The target is the HTH LytTR-type domain of VV1_0503, an uncharacterized response regulatory protein from Vibrio vulnificus.

Target sequence: IPCIGHNRIVIMATESVECAYSDISGVHVRSASQTASTQLTLKVLEEKTSLVRCHRQYLISIKAISEIKLLENGLAEIITKTGFEVPVSRRYLKLLKEMLGL

Starting minibinder: SKISKSELRNILYNELDKFRNELNKIAEKLYAKAKAEVKALMKKPGFDEGDLLDALEAILQKIDDARQEAIAEFNQIIQKILDAVQ

Predicted complex (target, then binder):
């Protein structure tokens, strides 16, 4: 995944990526060691990588999930192996449970 | 009167930043409107609250995806312009 870091271009291996997310400033890709911006969209990342949509603004790597905290009203929060918190919306929690056999 | 490729790149990416900011303003207005419409529907009998909230999130996601795609297309135009300039 081509990314732009501080004064450099960073190429992240898709296998190293824990999550991707979007905010007001753009689309970001996070690994255990760094976060960088990308010109790719979440839709393209979802289509071209093994990352899975879990929220309208977040994609998650299944292999990076350490814990899923169940919240009220069908919501959840993923904790990654490096401790990063990722929200899970109600409509994606059902799909995620099915993928995990829960 | 005469600008370098580097100066042109800065100009074009400044225009992209302006475009991104305007799209963000439009998206925030659309988010607010969609939330208000769903809230009004939730006050009426016959609609499942969970189904309405799921529909809202799907609409918000479509707005997010469209915004990201428009920005990506603008950036592709910039790249084509810069590639054509020596």
């Amino acid at each position: 995944i081509p990314c732009i870091g501080h004064n450099r271009i960073v190429i992240m291996a898709t296998e190293s990526v824990e999550c991707a997310y979007s905010d007001i400033s753009g689309v970001h890709v996070r690994s255990a060691s760094q976060t960088a911006s990308t010109q790719l969209t979440l839709k393209v990342l979802e289509e071209k990588t093994s990352l899975v949509r879990c929220h309208r603004q977040y994609l998650i790597s299944i292999k990076a999930i350490s814990e899923i905290k169940l919240l009220e009203n069908g919501l959840a929060e993923i904790i990654t192996k490096t401790g990063f918190e990722v929200p899970v919306s109600r409509r994606y929690l059902k799909l995620l449970k099915e993928m995990l056999g829960l | 009167s005469k600008i370098s490729k580097s100066e042109l790149r800065n100009i074009l990416y400044n225009e992209l930043d302006k475009f991104r900011n305007e799209l963000n303003k439009i998206a925030e207005k659309l988010y607010a409107k969609a939330k208000a419409e769903v809230k009004a529907l939730m006050k009426k009998p016959g609609f499942d609250e969970g189904d309405l909230l799921d529909a809202l999130e799907a609409i918000l996601q479509k707005i997010d995806d469209a915004r990201q795609e428009a920005i990506a297309e603008f950036n592709q135009i910039i790249q084509k312009i810069l590639d054509a300039v020596q």

All structures and outcomes here were predicted by a model rather than measured, so real binding may differ.

The first mutant changed the binder's R to L at position 20, N to F at position 24 and Q to L at position 68. Predicted affinity was greatly reduced. On helix 2, Q68 had hydrogen-bonded to the target's S22 and L42 backbone while resting against V27 and T41. On helix 1, N24 had bonded to the backbone of target I24, with R20 only grazing that loop. The mutant could not be placed reliably on the target. Leucine and phenylalanine side chains cannot make those bonds, a plausible cause, though no replacement was tested alone.

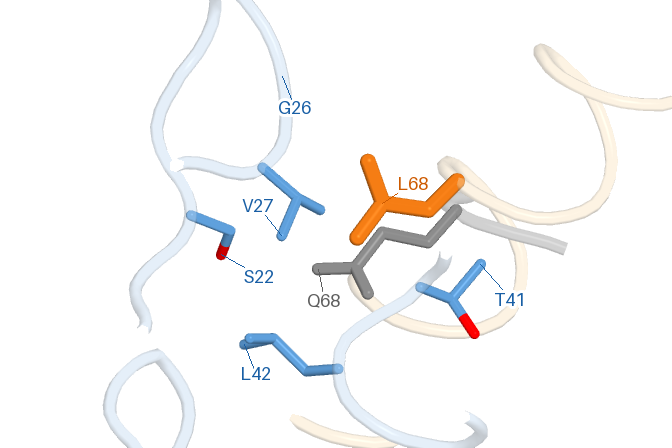
Q to L at binder position 68, with the old side chain gray, the new one orange, and target S22, G26, V27, T41 and L42 blue. These views use one predicted model apiece and draw its polar contacts as dashes; the description keeps to bonds found in a majority of the models.

Next came G to D at position 50 and N to H at position 75, both on helix 2. Put simply, the pair was predicted to stick less tightly than the starting design. D50 gained a salt bridge to target R90, while H75 still touched target Q39 but lost the hydrogen bond to it. Elsewhere, binder Q61 lost its bond to target R91 and binder D65 its salt bridge to target R53. These losses may have outweighed the gains, which included a bridge from binder E69 to target K43.

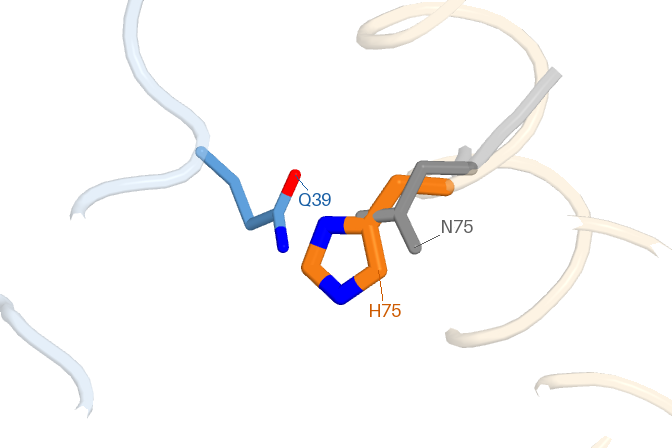
N to H at binder position 75, beside target Q39.

A binder with F to Y at position 47, E to D at position 57 and N to E at position 75 was a comparable hit in the model, so the starting design stayed. Loop position 47 had no lasting target contact either way, and E75 kept the hydrogen bond to target Q39. The shorter D57 gave up contact with target R56 but formed a salt bridge with R91, possibly an even trade.

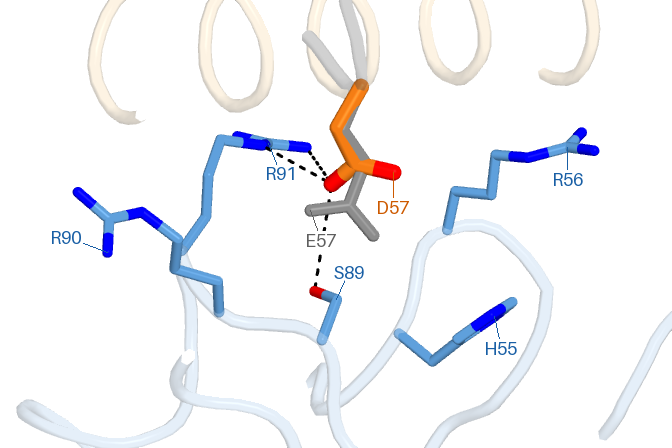
E to D at binder position 57, among target H55, R56, S89, R90 and R91.

Under G to Y at position 50 together with E to D at position 57, predicted binding improved, and this became the best design so far. Where glycine had hardly reached target R90, tyrosine lay against R90 and N73 and hydrogen-bonded to the latter. D57 again paired with target R91, this time without the bond to S89. A ring with a polar tip seems well suited to bridging an arginine and an asparagine, although its contribution was not isolated.

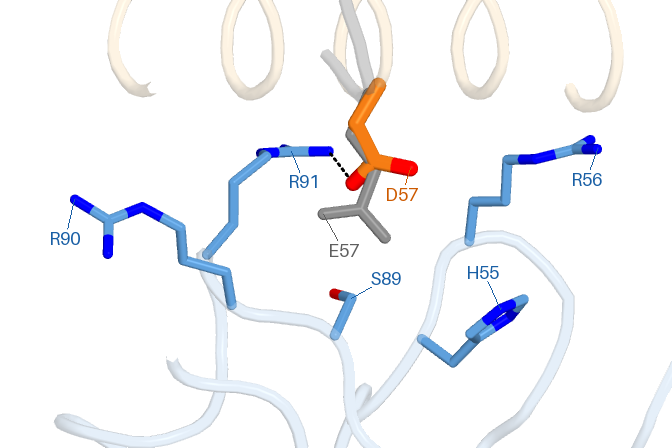
E to D at binder position 57, shown with target R56, S89, R90 and R91.

The following mutant added D to Y at position 54 and A to E at position 58. Expected affinity fell sharply, and neither was kept. Binder D54 had touched target R90 and R91 and formed a salt bridge with R90, while A58 had sat against R91. Afterward the model found no convincing bound arrangement. Losing the charge pair, or crowding the arginines with larger side chains, could explain that.

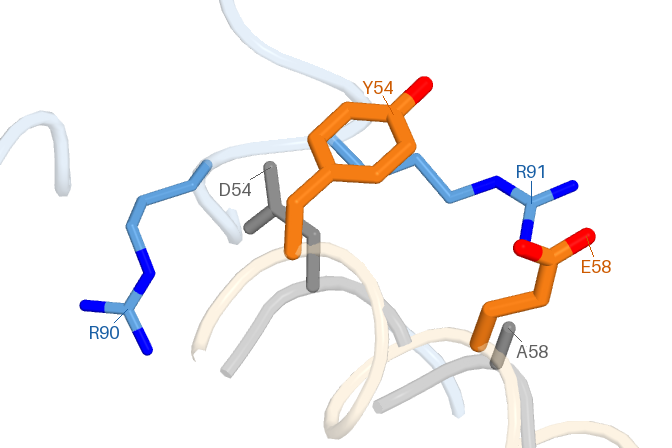
D to Y at binder position 54 and A to E at position 58, near target R90 and R91.

Then came K to Q at position 44, F to M at position 74 and N to Y at position 75. In short, the modelled binder stuck slightly more tightly, and all three were carried forward. Only position 75 consistently met the target, where tyrosine leaned on Q39 without asparagine's hydrogen bond. Its broad ring may have compensated, but the contacts do not clearly explain the gain.

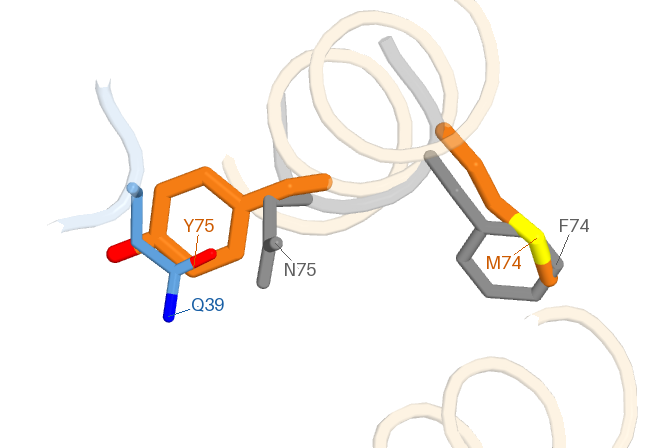
N to Y at binder position 75 and F to M at position 74, with target Q39.

With R to Q at position 20 and K to A at position 33, the binder was computed to be about as strong a hit as the best design so far, which was retained. Q20 exchanged arginine's contact with target S25 for hydrogen bonds to the I24 and S25 backbone, while binder N24 lost its packing against I24. Those changes may have cancelled. Position 33 made no regular contact.

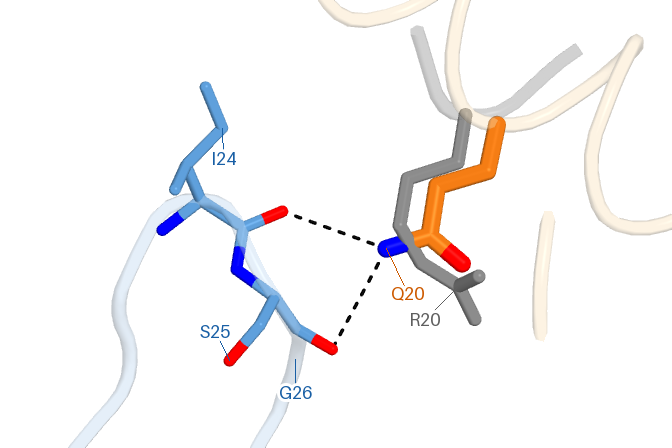
R to Q at binder position 20, alongside target I24, S25 and G26.

Under A to E at position 58 and I to V at position 71, modelled binding improved, and both were kept. E58 settled against target R91, which alanine had only brushed in the preceding best design, and V71 came just within reach of target Q39. An acid beside arginine is plausibly favorable, though no salt bridge appeared. Since E58 was tolerated here, replacing D54 looks the likelier cause of the earlier collapse.

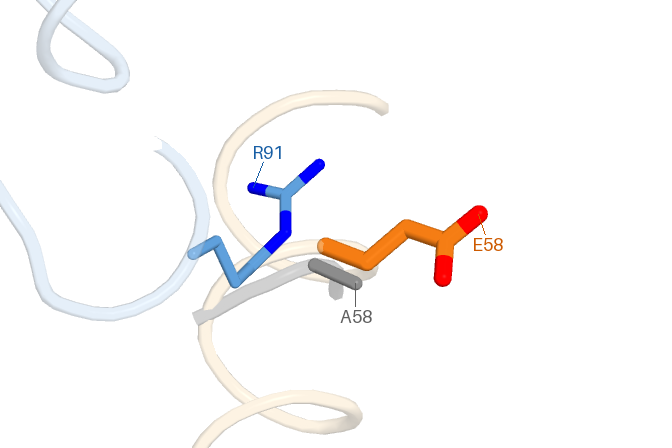
A to E at binder position 58, next to target R91.

After D to R at position 57 and D to Y at position 64, predicted affinity was far lower, and the mutant was dropped. Both acids had formed salt bridges, D57 with target R91 and D64 with target R56. No dependable complex emerged without them. The pair removed two charge partners and put a positive side chain where R91 had sat, so repulsion may have compounded the loss.

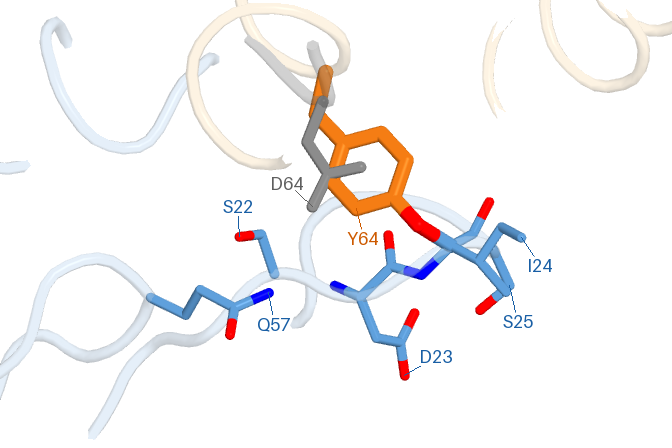
D to Y at binder position 64, with the old binder overlaid on the new pose and target S22, D23, I24, S25 and Q57 drawn.

Another mutant carried L to Q at position 16 and D to S at position 48. Simply put, it was expected to stick more tightly, and it became the best design so far. Leucine had made no stable target contact, whereas Q16 reached from helix 1 to hydrogen-bond with target Q39. Two amides pair readily, which offers an explanation, but an indirect effect from loop position 48, off the interface in both forms, cannot be excluded.

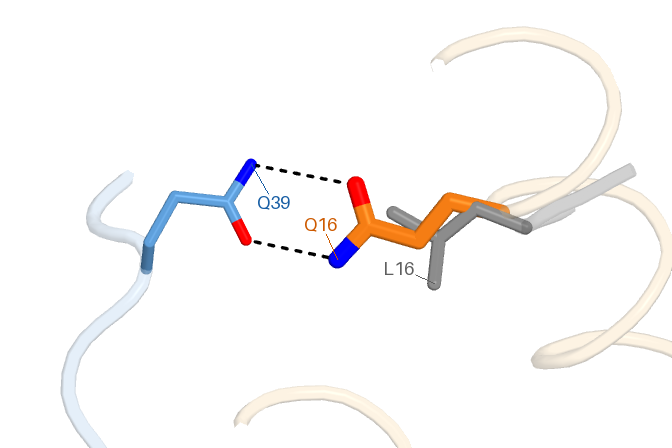
L to Q at binder position 16, with target Q39.

The binder with Y to E at position 50 and D to Q at position 57 was a much weaker predicted hit than the best design so far. E50 lost tyrosine's hold on target N73 and R90, and neutral Q57 merely skimmed target R56 and R91. Binder D54 also lost its bridge to R90, and both D54 and E58 came away from R91. The whole patch apparently loosened, despite some new packing further along helix 2.

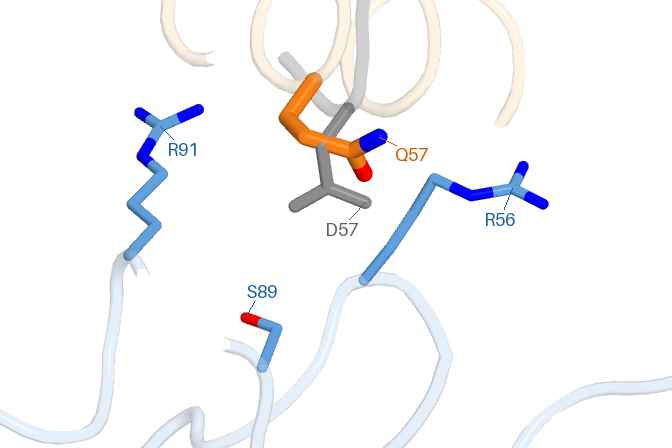
D to Q at binder position 57, among target R56, S89 and R91.

Under R to H at position 20 and N to W at position 24, computed binding was severely impaired. W24 lay against target D23 and I24 but lacked asparagine's bond to the I24 backbone. H20 picked up a bond to that backbone while leaving target S25. Tryptophan may be too bulky here, but these modest contact changes do not account for so large a drop.

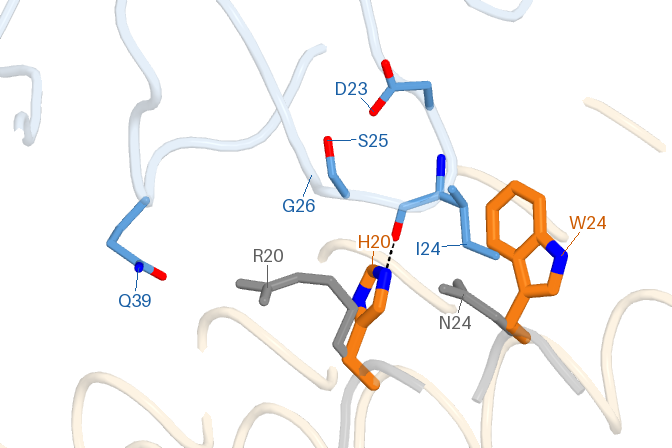
R to H at binder position 20 and N to W at position 24, with target D23, I24, S25, G26 and Q39.

After L to Q at position 60 and Y to F at position 75, modelled affinity was reduced. Q60 still met target R56 and F75 still met target Q39, so the contacts leave this unexplained. Leucine may better suit the arginine's hydrocarbon stem, or tyrosine's hydroxyl may help in polar surroundings.

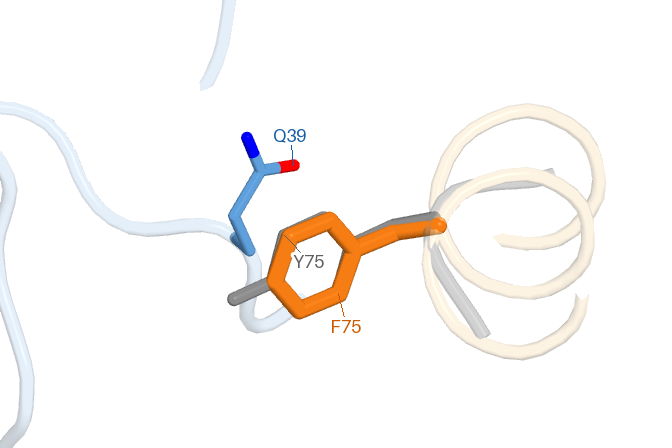
Y to F at binder position 75, beside target Q39.

The same parent then received Y to D at position 50 and Y to E at position 75. Put plainly, it was predicted to stick less tightly. D50 made a salt bridge and a backbone hydrogen bond with target R90 but abandoned N73. E75 stayed against target Q39, yet binder Q16 lost its bond there, and binder D54 and D57 lost packing against target R91. As in the earlier D50 mutant, an extra charge pair apparently did not offset losses elsewhere.

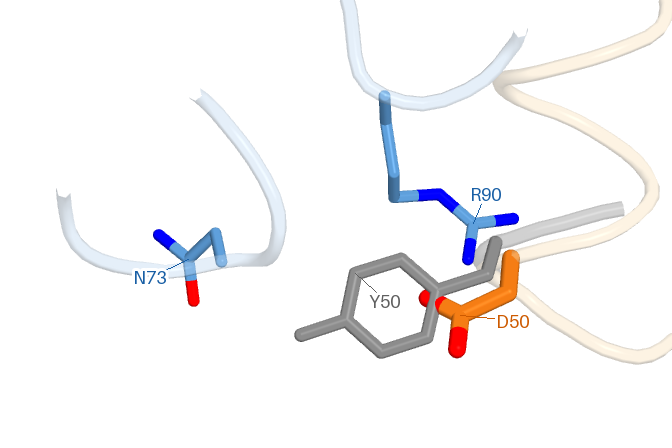
Y to D at binder position 50, with target N73 and R90.

The overall best was the mutant that introduced Q16 and S48, which also inherited Q44, Y50, D57, E58, V71, M74 and Y75. It was predicted to bind far better than the start, with a confidently modelled interface.

Final sequence: SKISKSELRNILYNEQDKFRNELNKIAEKLYAKAKAEVKALMKQPGFSEYDLLDALDEILQKIDDARQEAVAEMYQIIQKILDAVQ

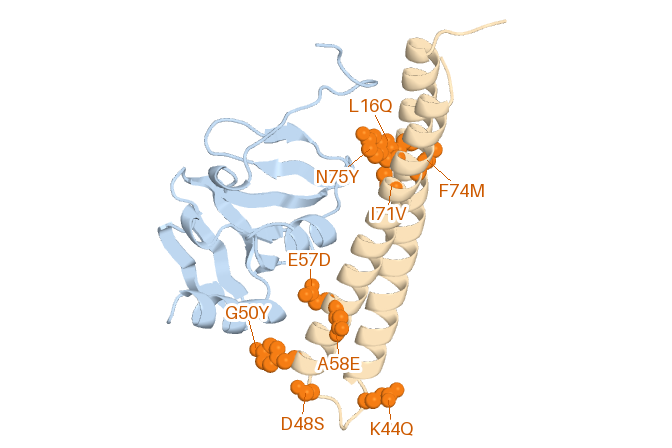
The whole final complex, with the target pale blue, the binder pale orange and side chains that differ from the start as orange spheres.

The predictions favor an acidic face on binder helix 2, matched to the target's arginines: D54 to R90, D57 and E58 to R91, D64 to R56 and D65 to R53. Around those acids, they favor tyrosine at binder position 50 spanning target N73 and R90, leucine at 60 against R56 and, more tentatively, tyrosine at 75 against Q39. Binder amides supply hydrogen bonds: Q16 to target Q39, N24 to the I24 backbone, Q61 to R91 and Y92, and Q68 to S22 and the L42 backbone. Binder Y13 and D17 also meet target H6, though neither was varied.

Because replacements came in groups, the cautions are inferences. The predictions argue against removing the acids at binder positions 54, 57 and 64, putting large aromatics at 24, making 68 hydrophobic, or trading Y50 for an acid just because an arginine is nearby.